The target is a DUF4468 domain-containing protein from Flavobacteriaceae. Its site combines a face of β-strands with neighbouring loops that carry aromatic and acidic side chains.

Target sequence: MRIYYFNILFITFLVFGCDSKKSKDSQAKIGVENSSISSVDYNQKMEVIRANFKRINSMKNWTVVDSVELDDSTEGGQAKFYFANKQLQKIVAVYYGESGKNVIEYYLLDSKLSFVFRKEFRYNRPIYWNELDDEEFDLNKSIITETRSYFYKDVLFEQIKSTKETNDILKENLVKEQKLIEADYNSLKQLSLVRQI

Starting design, a helical minibinder of 82 residues: MDKELKRLFFKVMVAQQFSDNPEDIQDLLKEMIEKFGDTEEGKRVIYAGFKLYFNKFPDKAQNMREYFVNLFGEEAAKKHIK

Predicted structure:
């Protein structure tokens, strides 16, 4: 069961107070060259990813939307595959359990992962067990954890989680996280390819 | 839980996630009520289904709340689907 998701708002704008402020010192020139290249590379990657996210979410007329039932969770799941011009653009997978659900969105750019948005819902009450509860199930009372995973040219280079309870994300952990995300993505992608036969 | 009740509720959850058509959930709820509406387990799952409907379609909640009241009474509505 996939139960680990986090919730963070998208950065709606990227404002660097020092976007063009470069020191004229020798140290600043050397630092500016390396720092500017690294900072520009990060900001450029994020711009590409955000633009692609907006492009996909602005689409209104998909050429094909496939639905596939998933068997790999306690209460089942469903995946939808969104195509434009015969190219897969987006996958939405939902996995249901007794005490929560996991919603994962995969955004593609040029047939590669660009952004993965994972929401984990922990319900305030289990939906359908036969215990007596004073408080009723209410989806709006769920604890939601979001995880945002940013890919550029097949590399997971940034992951942002919504809760302080999560340990700091180390760079070496991104390689491990990338493998986990790609395993799930590749499994889903195989389901979409079988249906095209 | 009864297998058929689970199956119907799964369809409600999928429709709540993916469908823009209120009838997709309404029809499932009606079937759940017909088959399971007279057991305590069935009622709990049905109440959860109504809450999923209201979450998805808040602008249509008044008519479905009235439908709920006609079936289960005002006291159940105040307790379970407020």

The binder's first helix lies across the strands, while its third meets the loops from target Tyr128 to Asn140. All structures and binding outcomes here are computed, not measured. Each candidate changes the binder and is compared with the template, the best design so far.

## Candidate 1

Gln16→His is expected to help and enters the template. Both versions of this first-helix residue only graze target Lys101 and Leu139, and binder Ala48 loses its packing on target Phe137, so the contacts do not explain the gain.

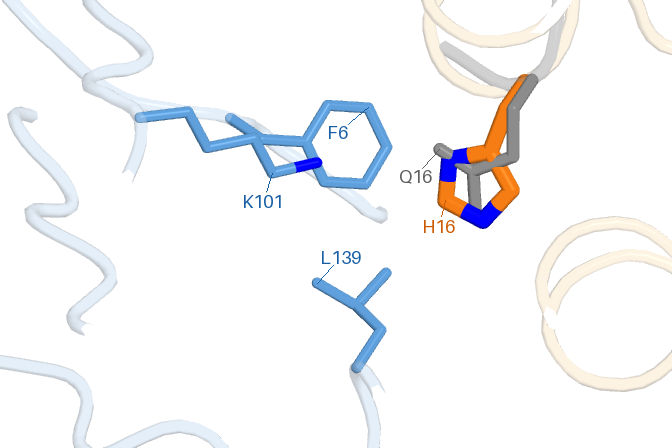
Gln16→His near target Lys101 and Leu139, with the old side chain gray, the new one orange and target residues blue. The close-ups each come from a single predicted structure, whose polar contacts are dashed; the text follows the consensus of the predictions, so the two can differ.

## Candidate 2

Phe18→Asn + Arg44→Asn ranks far lower, with no reliable pose. Phe18, in the first helix, had covered target Gln78, Lys80, Val92 and Val94, whereas Arg44, in the third, only brushed the loop around target Asn130. Losing the ring is the likelier cause, though the changes are not separated.

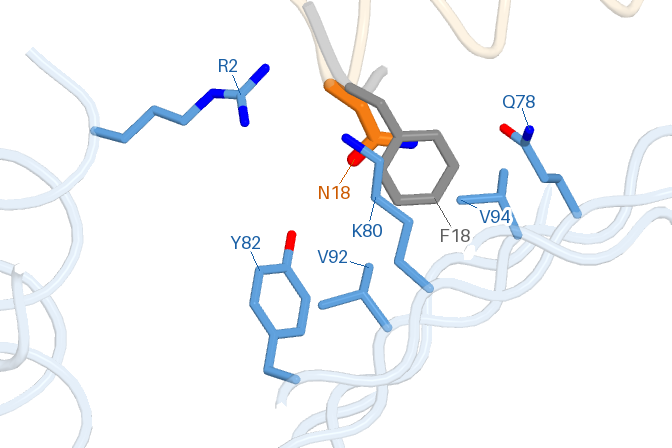
Phe18→Asn beside target Gln78, Lys80, Val92 and Val94.

## Candidate 3

Asn55→Leu + Lys79→Leu is a poorer predicted binder. At position 55 in the third helix, leucine packs against target Leu139 and Asn140 but cannot keep the hydrogen bond to the latter. Lys79, in the fifth helix, had little contact to lose. The missing bond may matter, but either change could be responsible.

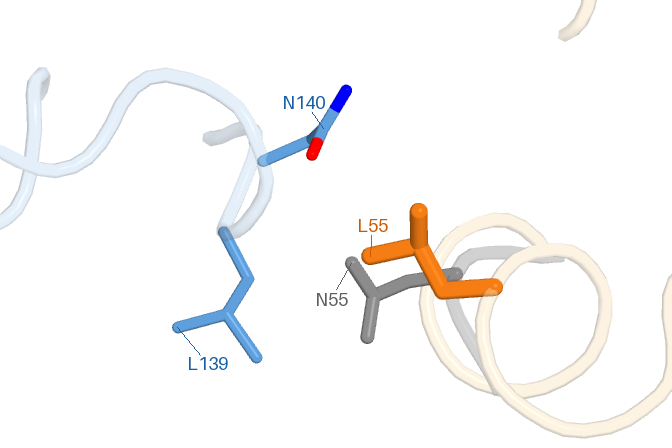
Asn55→Leu beside target Leu139 and Asn140.

## Candidate 4

Met13→Arg is predicted to bind more tightly and is carried forward. This first-helix residue keeps its packing and backbone hydrogen bond with target Tyr96. Arginine adds hydrogen bonds to target Tyr123 and the Gly97 backbone, and takes over the salt bridge to target Glu75 from binder Lys6. A long side chain with a polar tip seems to suit these surroundings.

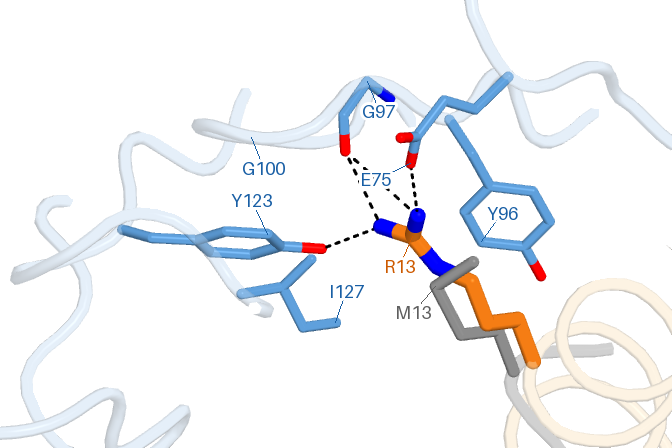
Met13→Arg among target Glu75, Tyr96, Gly97 and Tyr123.

## Candidate 5

Phe10→Arg + Leu52→Met scores far below the template. Phe10, in the first helix, lay against target Glu69, Gly76, Gly77 and Tyr96; arginine keeps only the glycines, hydrogen-bonding to the Gly77 backbone. In the third helix, Met52 gives up leucine's contact with target Phe137. Binder Arg13 also loses its salt bridge. Reduced nonpolar packing at either position could explain the drop.

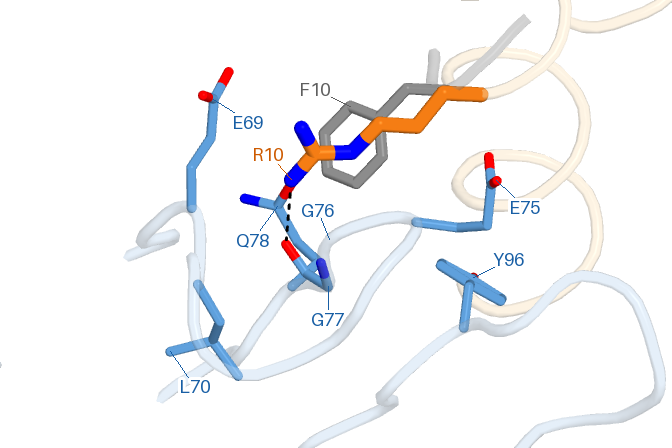
Phe10→Arg near target Glu69, Gly76, Gly77 and Tyr96.

## Candidate 6

Arg7→Gln + Lys51→Leu ranks higher, and both changes join the template. Salt bridges disappear from position 7 in the first helix to target Glu69, and from position 51 in the third to target Glu136. Leu51 still packs on target Phe137, while binder Tyr47 now packs against and hydrogen-bonds to Glu136. Exposed salt bridges often contribute little, and leucine may suit the aromatic neighbour, but neither change can be credited alone.

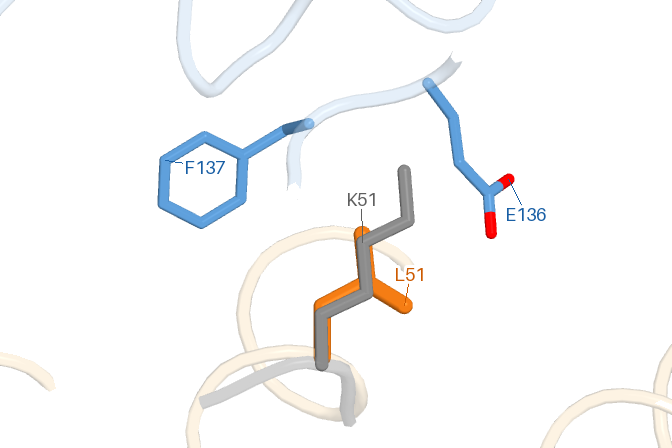
Lys51→Leu beside target Glu136 and Phe137.

## Candidate 7

Arg13→Glu is expected to hurt greatly. Glutamate pairs with target Lys101 and still reaches Tyr123, but loses the Glu75 salt bridge and the hydrogen bonds to Tyr96 and Gly97. The pose shifts, and binder Phe9 and Phe10 shed some packing. A negative charge near target Glu75 probably disfavors the original placement.

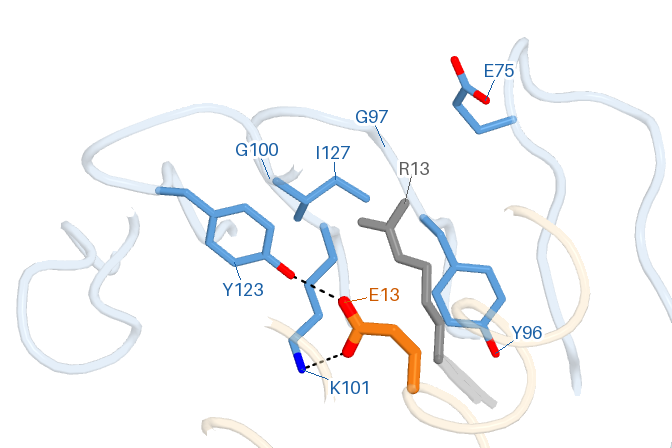
Arg13→Glu among target Glu75, Tyr96, Lys101 and Tyr123.

## Candidate 8

Arg44→Gly + Leu52→Ser is a much poorer predicted binder. The smaller residues give up packing on target Asn130 and Phe137, respectively. Glycine and serine also favor helices less, so the pair may both unsettle the third helix and uncover the target's loops.

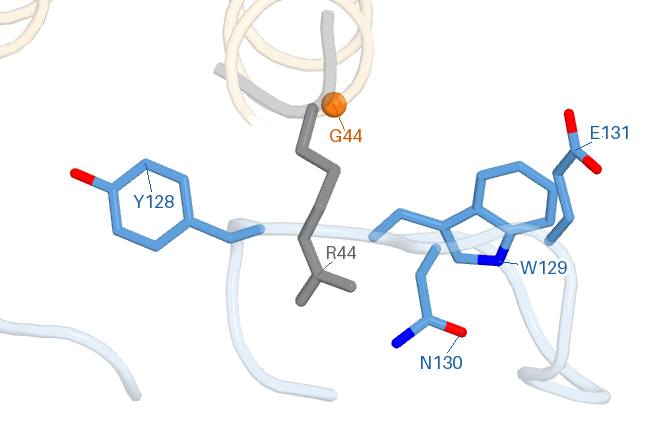
Arg44→Gly beside target Tyr128, Trp129 and Asn130.

## Candidate 9

With Arg13→Ile + Tyr47→Glu, predicted binding is far weaker. Isoleucine retains only packing on target Tyr96, and the pose moves. In the third helix, Glu47 puts a negative charge beside target Glu136, where tyrosine had made a hydrogen bond. Both the lost bonds and the repulsion are plausible causes.

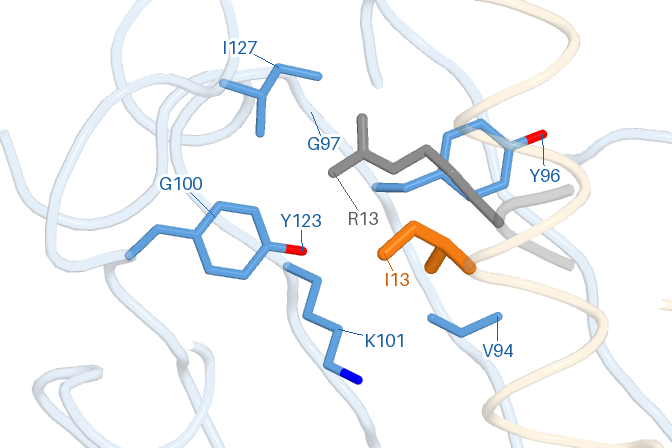
Arg13→Ile near target Tyr96, Gly97 and Tyr123.

## Candidate 10

Phe18→Leu ranks far below the template. Leucine touches target Lys80 but no longer covers Gln78, Val92 or Val94. Hydrophobicity alone appears insufficient here: this patch of strands seems to need the breadth of a ring.

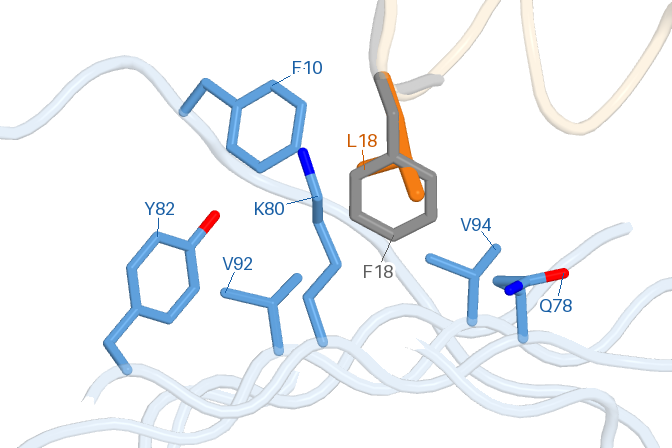
Phe18→Leu over target Gln78, Lys80, Val92 and Val94.

## Candidate 11

Phe18→His is also expected to hurt, though less than leucine. Histidine holds target Lys80 and Val92 while losing Gln78 and Val94. Its flat ring probably replaces phenylalanine in part, but is smaller and more polar than the valines favor.

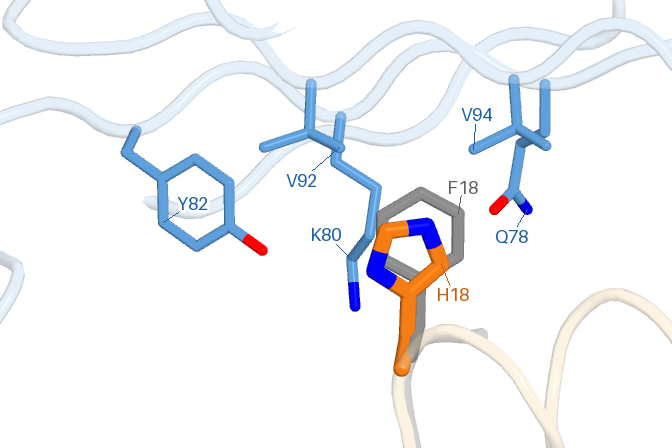
Phe18→His over target Gln78, Lys80, Val92 and Val94.

## Candidate 12

Gln7→Asn scores about level with the template, which keeps glutamine. The shorter amide loses only a glancing contact with target Glu69, suggesting that this contact contributes little.

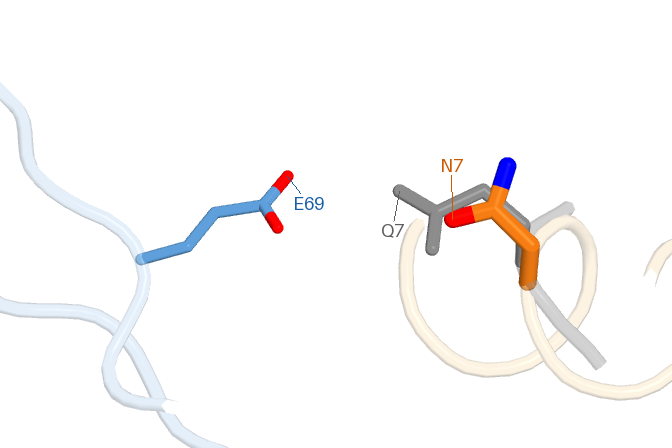
Gln7→Asn near target Glu69.

## Candidate 13

Phe10→Leu leaves predicted binding essentially unchanged and is not adopted. Leucine stays on target Gly76 and Tyr96 while releasing Glu69 and Gly77. Unlike position 18, this position seems satisfied by a medium-sized nonpolar side chain.

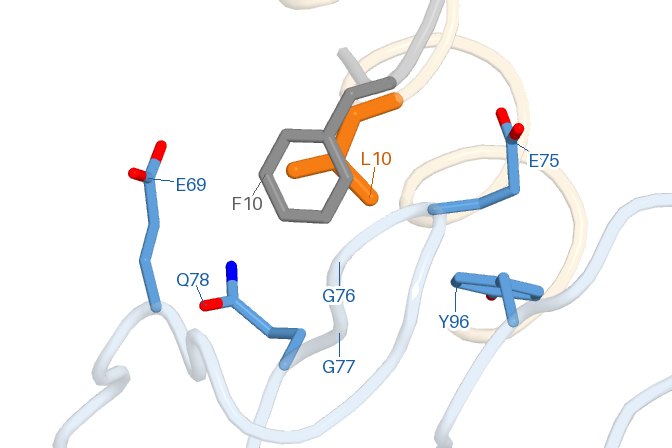
Phe10→Leu near target Glu69, Gly76, Gly77 and Tyr96.

## Candidate 14

Arg13→Val + Gln17→Tyr ranks much lower and yields no dependable pose. Valine cannot make arginine's side-chain bonds, and tyrosine may crowd the spot where Gln17, in the first helix, rested on target Val94 and Val103. Without a pose, both explanations remain tentative.

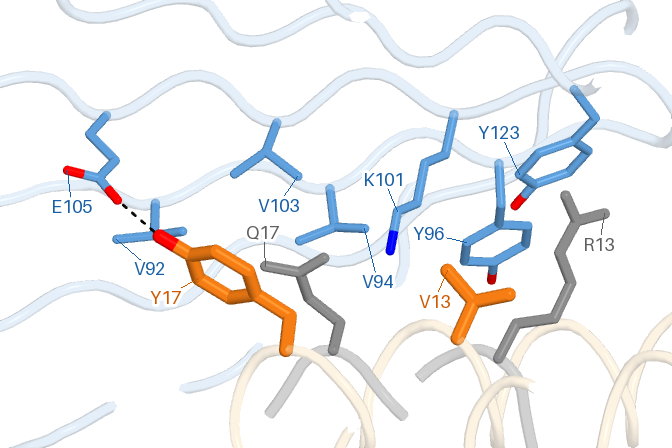
Gln17→Tyr and Arg13→Val near target Val94, Tyr96, Val103 and Tyr123.

## Candidate 15

Asn55→Gln makes little predicted difference, so asparagine stays. Glutamine preserves the packing on target Leu139 and the hydrogen bond to Asn140. Either amide apparently serves.

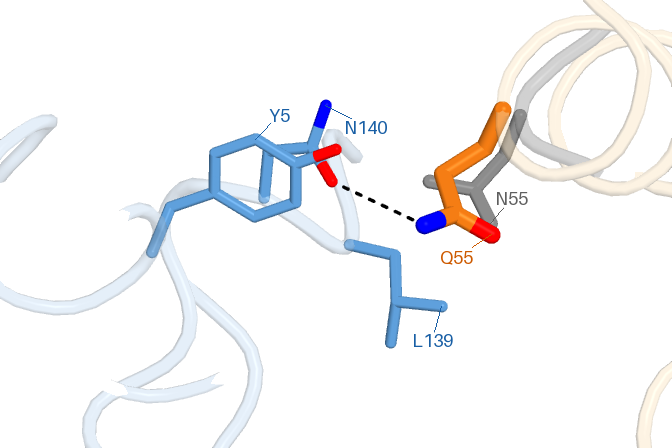
Asn55→Gln beside target Leu139 and Asn140.

## Candidate 16

Arg13→Tyr + Ala48→Val is predicted to bind far more weakly. Tyr13 keeps the contacts with target Tyr96 and adds packing on Ile127, but loses the bonds to Glu75, Gly97 and Tyr123. Val48, in the third helix, touches target Phe137 as well as Ile127. Extra bulk around Ile127 may fit poorly, though the contacts do not settle the cause.

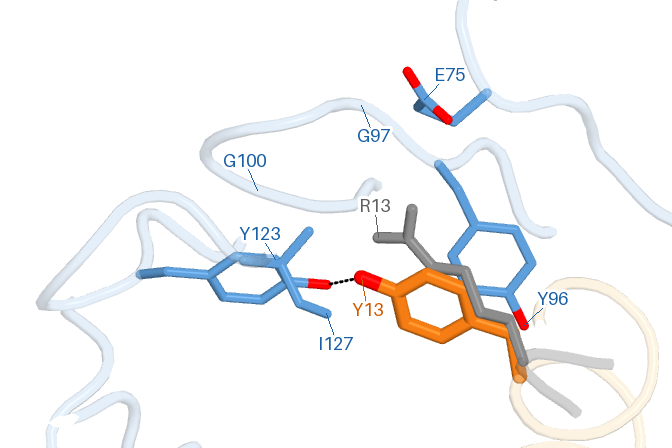
Arg13→Tyr among target Glu75, Tyr96, Tyr123 and Ile127.

## Candidate 17

Arg13→Gln ranks about even with the template, and arginine is retained. Glutamine keeps only the packing and backbone hydrogen bond with target Tyr96. Arginine's salt bridge and other bonds therefore look dispensable, provided the replacement is flexible, polar and not acidic.

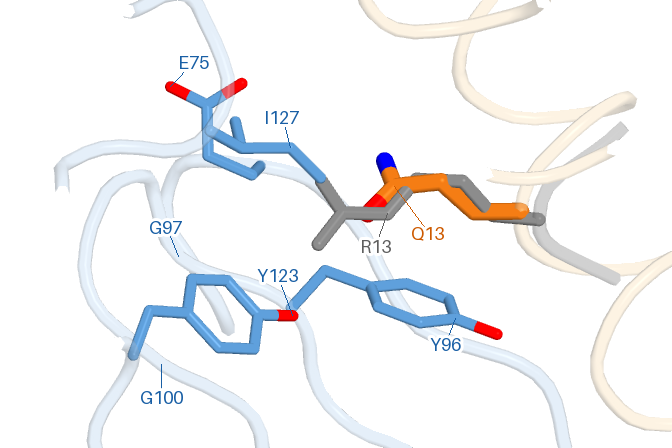
Arg13→Gln among target Glu75, Tyr96, Gly97 and Tyr123.

## The resulting design

Candidate 6 is the best overall, carrying Arg7→Gln + Met13→Arg + Gln16→His + Lys51→Leu. It ranks far above the starting design and has a confidently predicted interface.

Final sequence: MDKELKQLFFKVRVAHQFSDNPEDIQDLLKEMIEKFGDTEEGKRVIYAGFLLYFNKFPDKAQNMREYFVNLFGEEAAKKHIK

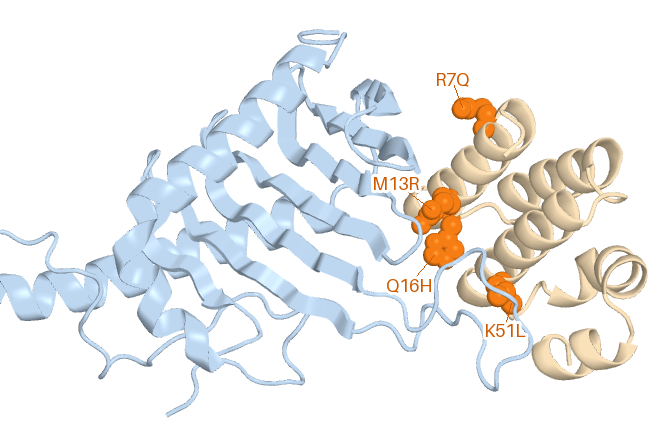
The final complex, with the target pale blue, the binder pale orange and side chains that differ from the start as orange spheres.

On the first helix, the predictions favor phenylalanine at binder position 18, spanning target Gln78, Lys80, Val92 and Val94; leucine and histidine both fall short. Position 13 does best with arginine or glutamine against target Tyr96, and poorly with glutamate. Position 10 accepts phenylalanine or leucine over target Gly76 and Tyr96. His16 is favored for reasons the contacts leave unclear, while position 7 takes either amide.

On the third helix, the favored arrangement places Leu51 and Leu52 on target Phe137, Tyr47 against target Glu136, and asparagine or glutamine at position 55 within reach of target Asn140. Evidence from paired changes is less certain, but argues against shrinking positions 44 and 52, putting an acid at 47, or using branched or aromatic residues at 13. Overall, the predictions reward well-fitted packing on the strands and aromatic loop residues more consistently than additional salt bridges.